The target is a four helix bundle protein from Lysinibacillus.

Target sequence: MKYWRRNILEIQFKDPKKLKLYEKCMELNDLIFTFVRSNSFKEIGSLKSQIIRSGTSIGANLTEGNVQIYPLKELSFYNNALGSAHETLYWLEVFCKNRYLTVRQCEDANIVLKEIILMLMGMMKNANSKIEKGS

Starting minibinder: MRKIIPAAEYLKNSEFPHLYLILKDMLKKLADNGLFIYFVDDELKFFDADGNEISWDEFFRRARKIVRR

This is the structural model for those sequences.
Amino acid sequence: MKYWRRNILEIQFKDPKKLKLYEKCMELNDLIFTFVRSNSFKEIGSLKSQIIRSGTSIGANLTEGNVQIYPLKELSFYNNALGSAHETLYWLEVFCKNRYLTVRQCEDANIVLKEIILMLMGMMKNANSKIEKGS
Amino acid sequence: MRKIIPAAEYLKNSEFPHLYLILKDMLKKLADNGLFIYFVDDELKFFDADGNEISWDEFFRRARKIVRR
């Protein structure tokens, strides 16, 4: 009870939209929607839905994790976001190797994804430190 | 006492070794070009070669130039 009540007060003042990681997730989404509107994607409709889903899921899981009252649940949602980032890396590699994206588009998306993964690492380490301090 | 650990060292020894595999080449390229990443008291922080802390915006702006080379 004591741990639960303290975490509720702390979490109620968080706003995921203020995170730099939220901004990077929106940047990735903008890149993905730009890619999938191109003519090179017209013929792979079902495959483009996969990168849209996995890419947009990163920000969704970040947002849900950031407002969690329990650090274990917070960390669990950030781990889900990390999984979505890895899936997005996979789909990006598929499209890049099959020349649905230019070299520059592949580089730009890979950079943003790696920045996101770096920021998620920081969020996960921070959440894990709260778990350790709870002893 | 402040806890300071290079991000690459943390990743090598953490529960997330797959993150190290994904990030190691980028982290090395950044370090080779004077951008350093540390955890300071469990917070991710960025430094230049002179030891000055730099902002997230400045870090990513410089990092993108380095990675694209």

All structures and binding outcomes here are computed, not measured.

## Candidate 1: R68H

Problem: Is the binder swap R68H expected to raise or lower affinity?

Solution: Neither is expected, so the starting design remains the baseline, our best so far. Histidine trades a salt bridge with target D108 for a hydrogen bond, but also removes a positive charge near target R104. The two effects may cancel.

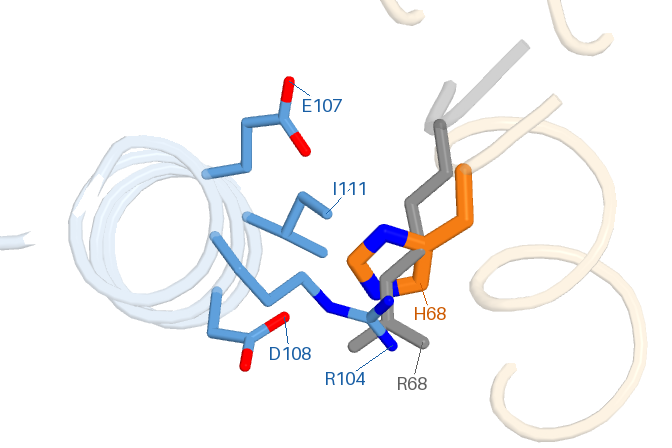
R68H beside target R104, D108 and I111, with the old side chain gray, the new one orange and target residues blue. Throughout, dashed lines are the polar contacts of just the one model drawn; the text follows the consensus of the predictions, so the two can differ.

## Candidate 2: F60Y

Problem: Sort F60Y by predicted binding: stronger, weaker or unchanged.

Solution: Much weaker. The binder's F60, on helix 3, rests against target K24, E115 and M119. With tyrosine, the model cannot place the binder reliably, perhaps because the added hydroxyl is hard to bury there.

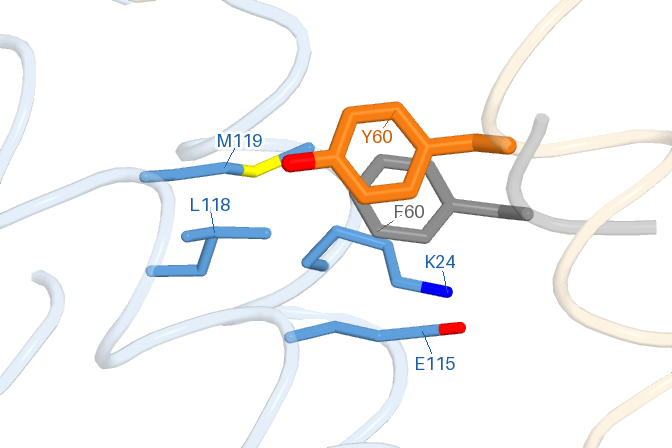
F60Y with target K24, E115, L118 and M119.

## Candidate 3: L19F, D42G, S55D, R64K

Problem: Do L19F, D42G, S55D and R64K together weaken predicted binding?

Solution: Yes, greatly. In the baseline, binder L19 touches target L82 and M121, while binder D42 and R64 form salt bridges across the interface. The candidate has no dependable pose, so no single swap can be blamed.

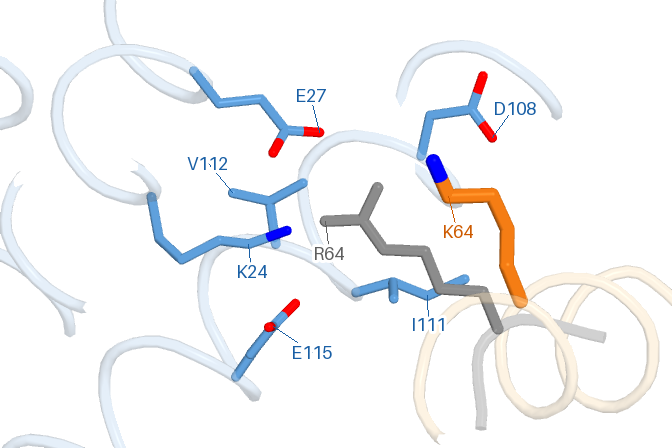
R64K with target K24, E27, I111 and E115.

## Candidate 4: V67M

Problem: Were the binder to carry V67M, how would it fare against the baseline?

Solution: Likely better, and V67M joins the baseline. Both side chains reach from helix 3 to target I111. Longer, flexible methionine may cover that nonpolar residue more fully, even though binder R68 stops touching it.

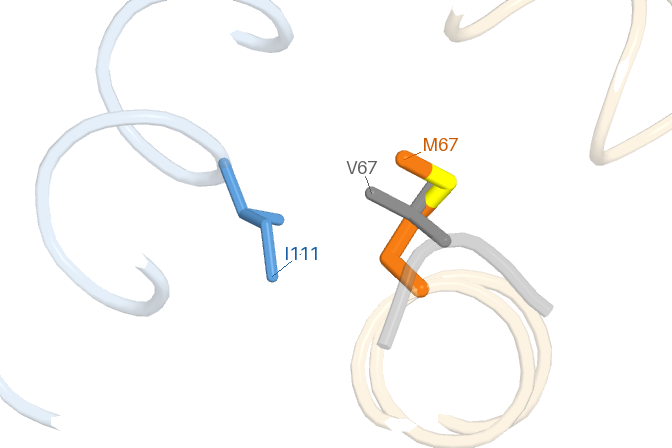
V67M beside target I111.

## Candidate 5: M26R

Problem: Is M26R expected to enhance or reduce affinity?

Solution: It is expected to reduce it sharply. The binder's M26, on helix 2, lies against target K114. Arginine would bring two positive charges together, a plausible cause, though the resulting pose is too uncertain to tell.

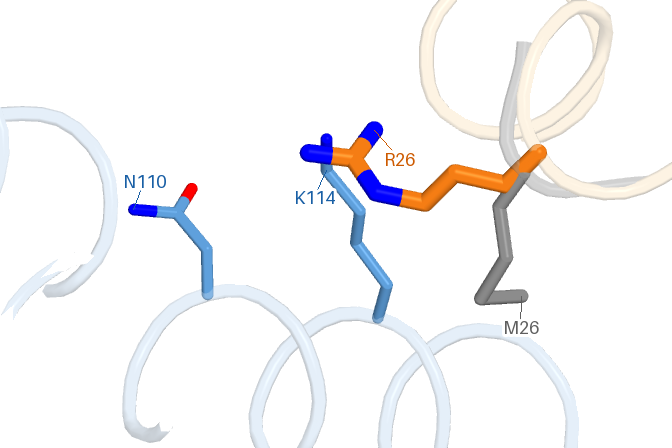
M26R laid onto the baseline's pose, near target N110 and K114.

## Candidate 6: I22W

Problem: Which predicted bin fits I22W: stronger binder, weaker binder or no change?

Solution: A far weaker binder. Isoleucine on helix 2 meets target H86 and L89. Tryptophan keeps L89 but exchanges H86 for target K114, suggesting that its large ring fits the original spot poorly.

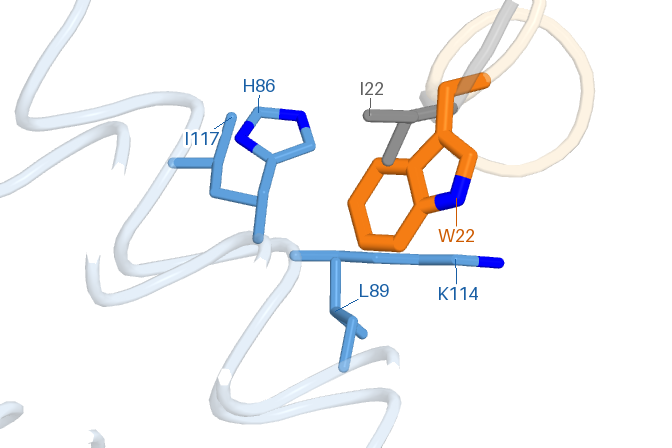
I22W with target H86, L89, K114 and I117.

## Candidate 7: D57Q

Problem: Does D57Q make this a weaker binder in the model?

Solution: No, predicted binding is about the same, and the baseline stays. Glutamine on helix 3 gives up a salt bridge with target K20 but removes a like charge near target E23, possibly an even trade.

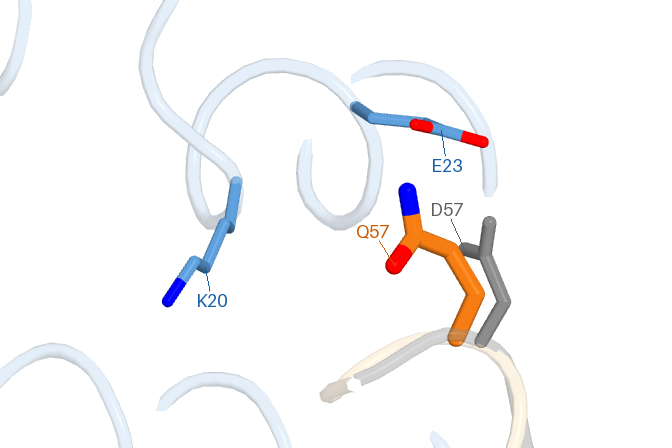
D57Q near target K20 and E23.

## Candidate 8: L23E

Problem: How would a binder carrying L23E compare with the baseline?

Solution: Likely far worse. Leucine on helix 2 nestles against target K114, I117 and L118. Glutamate yields no reliable pose, probably because burying a charge in this largely nonpolar patch is costly, even beside a lysine.

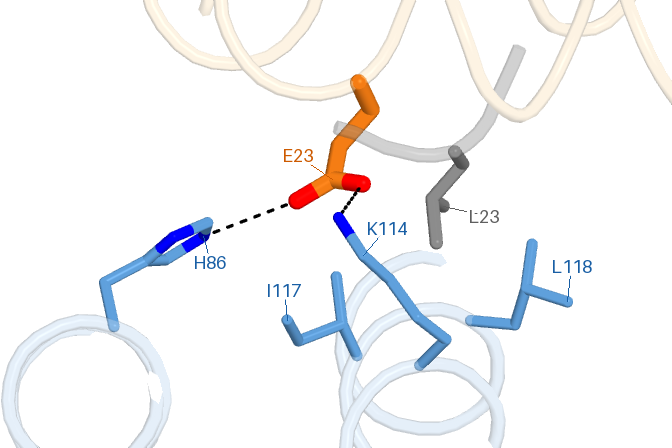
L23E with target H86, K114, I117 and L118.

## Candidate 9: L11Y, E15D, F59V, R64D

Problem: Are L11Y, E15D, F59V and R64D together expected to raise or lower affinity?

Solution: They are expected to lower it greatly. Binder R64 bridges to target E27 and E115, whereas aspartate faces both with a like charge, despite pairing with target K24. Binder Y11 gains a backbone hydrogen bond to target L118, but binder Y10 and F39 lose target M121. The charge reversal is a suspect, though it is not isolated.

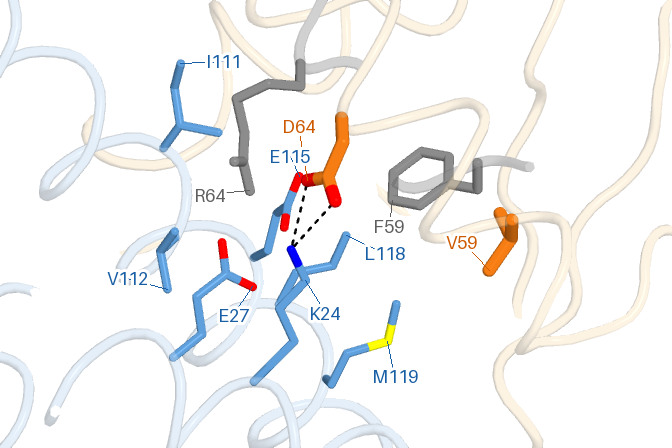
R64D and F59V with target K24, E27, E115, L118 and M119.

## Candidate 10: D42Q, W56D, F60A, R64G

Problem: Sort the combination D42Q, W56D, F60A and R64G by predicted binding: stronger, weaker or unchanged.

Solution: Much weaker. Alanine only grazes target K24 and E115, where the phenylalanine ring sat, and glycine forfeits the salt bridges to target E27 and E115. Binder D56 loses target M119, and binder Q42 holds target K125 by a hydrogen bond instead of a salt bridge. These losses cannot be weighed separately here.

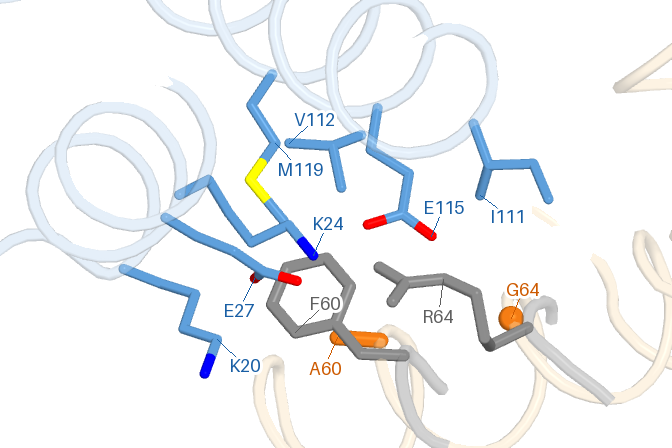
R64G and F60A with target K24, E27, E115 and M119.

## Candidate 11: I37F

Problem: Does I37F weaken predicted binding?

Solution: Yes, by a lot. Isoleucine on strand 2 just brushes target L118, while phenylalanine sits against it, and other contacts appear elsewhere. Those gains do not explain the decline.

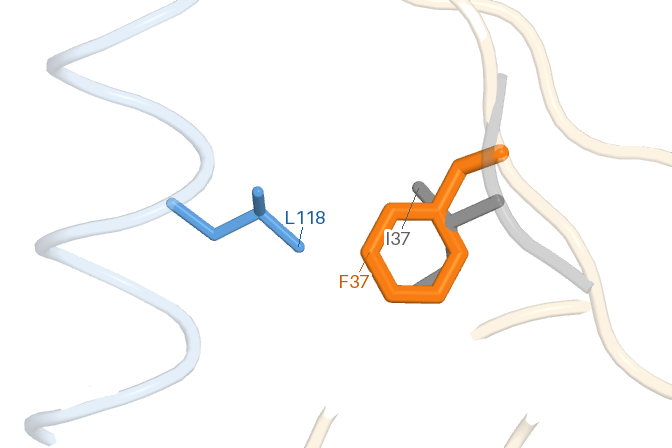
I37F beside target L118.

## Candidate 12: W56D

Problem: With W56D alone, how would the binder fare relative to the baseline?

Solution: Likely better, so the baseline now carries V67M and W56D. Tryptophan on helix 3 leans on target K20 and M119, which aspartate hardly reaches. A negative charge may suit K20, or the smaller residue may let the binder settle: its F60 gains target K20 and its M26 gains target L118. Candidate 10's decline therefore probably came from its other swaps.

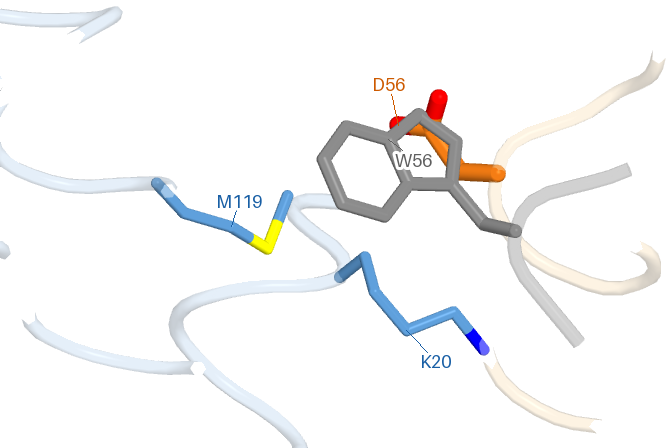
W56D near target K20 and M119.

## Candidate 13: F39D, L44V, R64H, R68K

Problem: Should we expect F39D, L44V, R64H and R68K to enhance or reduce affinity?

Solution: Expect a large reduction. On the binder's strands, D39 gains a salt bridge with target K125 but loses target M121 and G122, while V44 leaves target L118. Binder H64 makes hydrogen bonds but no salt bridges. Lost packing and lost charge pairing may both contribute.

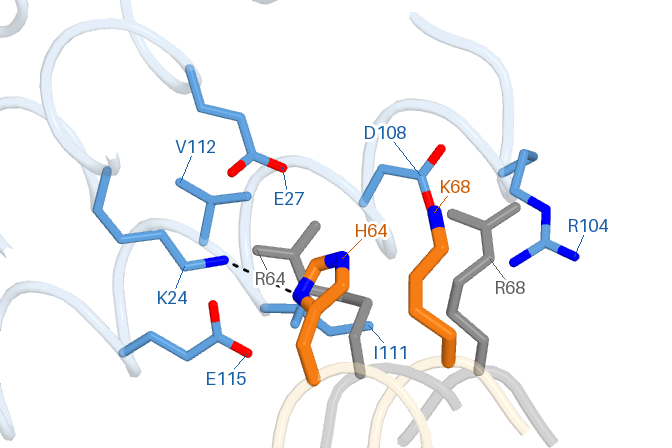
R64H and R68K with target K24, E27, D108 and E115.

## Candidate 14: F39Y

Problem: Where does the model put F39Y: stronger binder, weaker binder or no change?

Solution: A much weaker binder is predicted. Tyrosine on strand 2 keeps target G122 and K125 but loses target M121. Its polar hydroxyl may shift the ring out of a close fit.

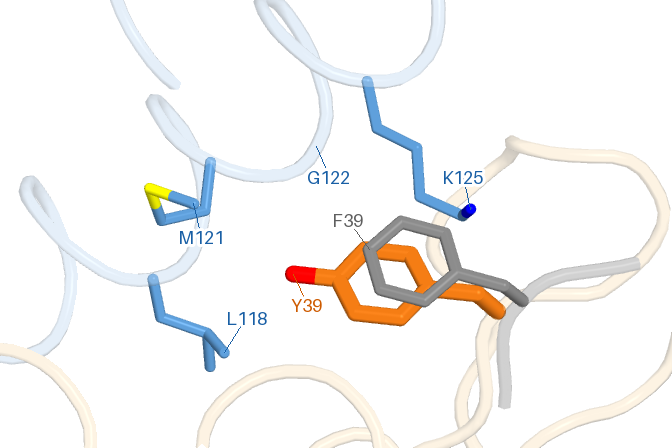
F39Y with target L118, M121, G122 and K125.

## Candidate 15: L19G, F39T, L44R, R68P

Problem: Do L19G, F39T, L44R and R68P make for weaker predicted binding?

Solution: Yes, far weaker, with no trustworthy pose. The first three swaps remove nonpolar side chains that cover target L82, L118 and M121, and the last removes the partner of target D108. Glycine and proline may also unsettle the binder's helices.

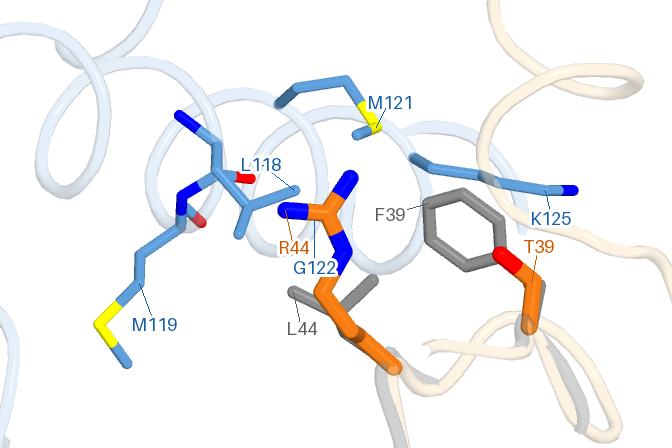
L44R and F39T laid onto the baseline's pose, near target L118, M121, G122 and K125.

## Candidate 16: F39A

Problem: Were the binder to carry F39A, how would it compare with the baseline?

Solution: Likely far worse. Alanine keeps none of the ring's contacts with target M121, G122 and K125. Binder D42 also loses its salt bridge to target K125, and binder L44 loses target L118, suggesting that phenylalanine seats this whole region.

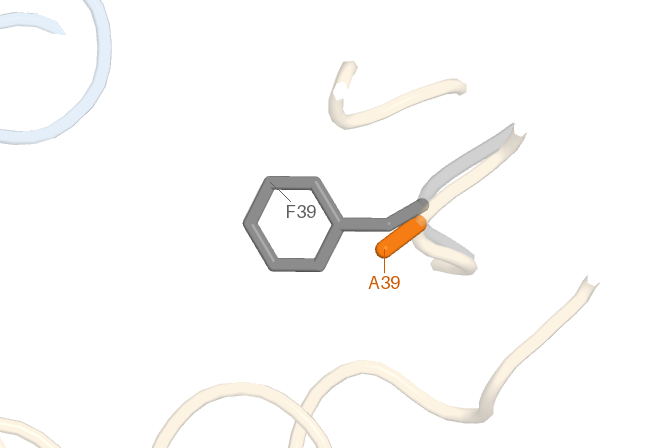
F39A with the old binder laid onto the new pose and no target residue close enough to draw.

## Candidate 17: H18T

Problem: Is H18T expected to raise or lower affinity?

Solution: Neither is expected, and the baseline stays. Both side chains only skim target H86 from helix 2, so there seems to be little to lose.

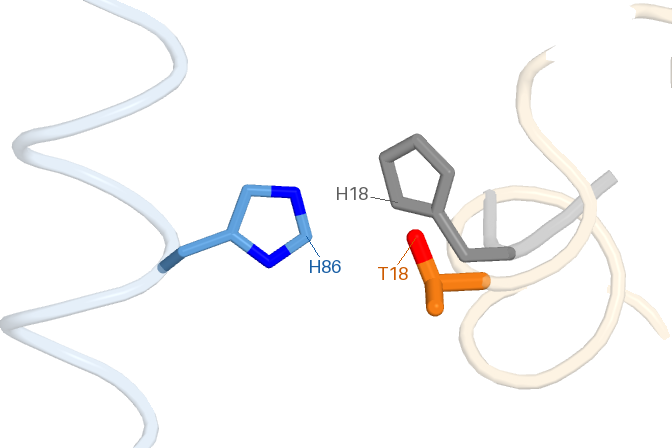
H18T near target H86.

## Candidate 18: P17Y, L19V, L27F, I54L

Problem: Sort the set P17Y, L19V, L27F and I54L by predicted binding: stronger, weaker or unchanged.

Solution: Stronger, and all four enter the baseline. Binder F27 reaches target L118, where leucine made no lasting contact, and binder V19 retains target L82 and M121. The binder's F16 now touches that pair too, although its M26 leaves target K114. Binder Y17 and L54 make no consistent target contact. Fuller nonpolar packing could explain the gain, but no swap is isolated.

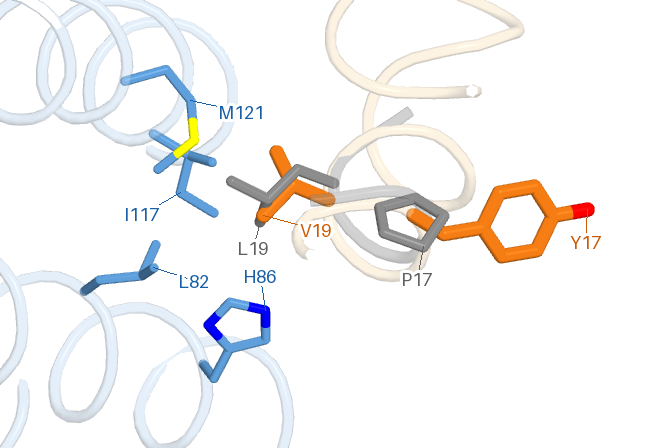
L19V and P17Y with target L82, H86, I117 and M121.

## Candidate 19: F16H, H18E, M26F, R61K

Problem: Do F16H, H18E, M26F and R61K weaken predicted binding?

Solution: No, it is about unchanged, and the baseline stays. Binder H16 keeps target M121 but loses L82 and M124, while binder F26 trades target L118 for K114 and E115. Binder E18 only grazes target H86, and binder position 61 stays out of contact. Gains and losses may balance.

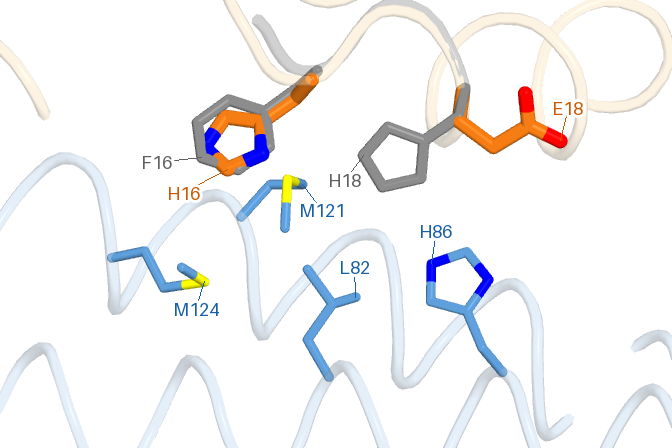
F16H and H18E with target L82, H86, M121 and M124.

## The overall picture

Candidate 18 is the best of the series and is predicted to bind far better than the start. It carries P17Y, L19V, L27F, I54L, W56D and V67M.

Final sequence: MRKIIPAAEYLKNSEFYHVYLILKDMFKKLADNGLFIYFVDDELKFFDADGNELSDDEFFRRARKIMRR

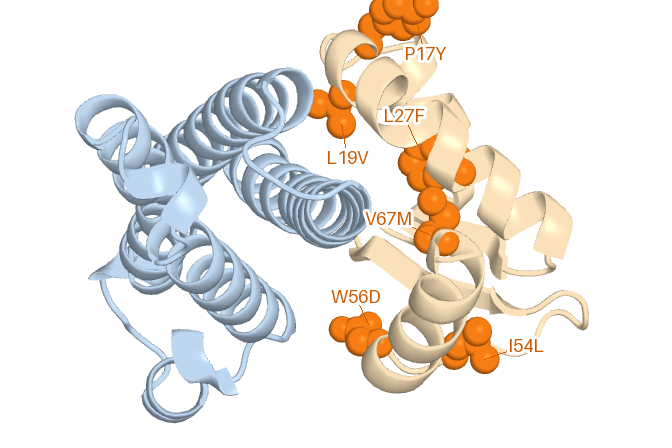
The final complex, with the target pale blue, the binder pale orange and side chains that differ from the start as orange spheres.

The predictions favor nonpolar cover for the target helix bearing I117, L118 and M121. On the binder, that means leucine at 23 and phenylalanine at 39, supported in the best design by V19, F27 and L44. Size matters too: isoleucine at binder positions 22 and 37 fares far better than the aromatic rings tried there.

Along binder helix 3, they favor phenylalanine at 60, methionine at 67 against target I111, and aspartate over tryptophan at 56, near target K20. The best design also pairs binder R64 with target E27 and E115, and binder D42 with target K125, though neither is swapped alone. Binder positions 18, 57 and 68 tolerate the single polar swaps tried.

The predictions argue against a negative charge at binder position 23, a positive one at 26, tyrosine at 39 or 60, and removing the ring at 39.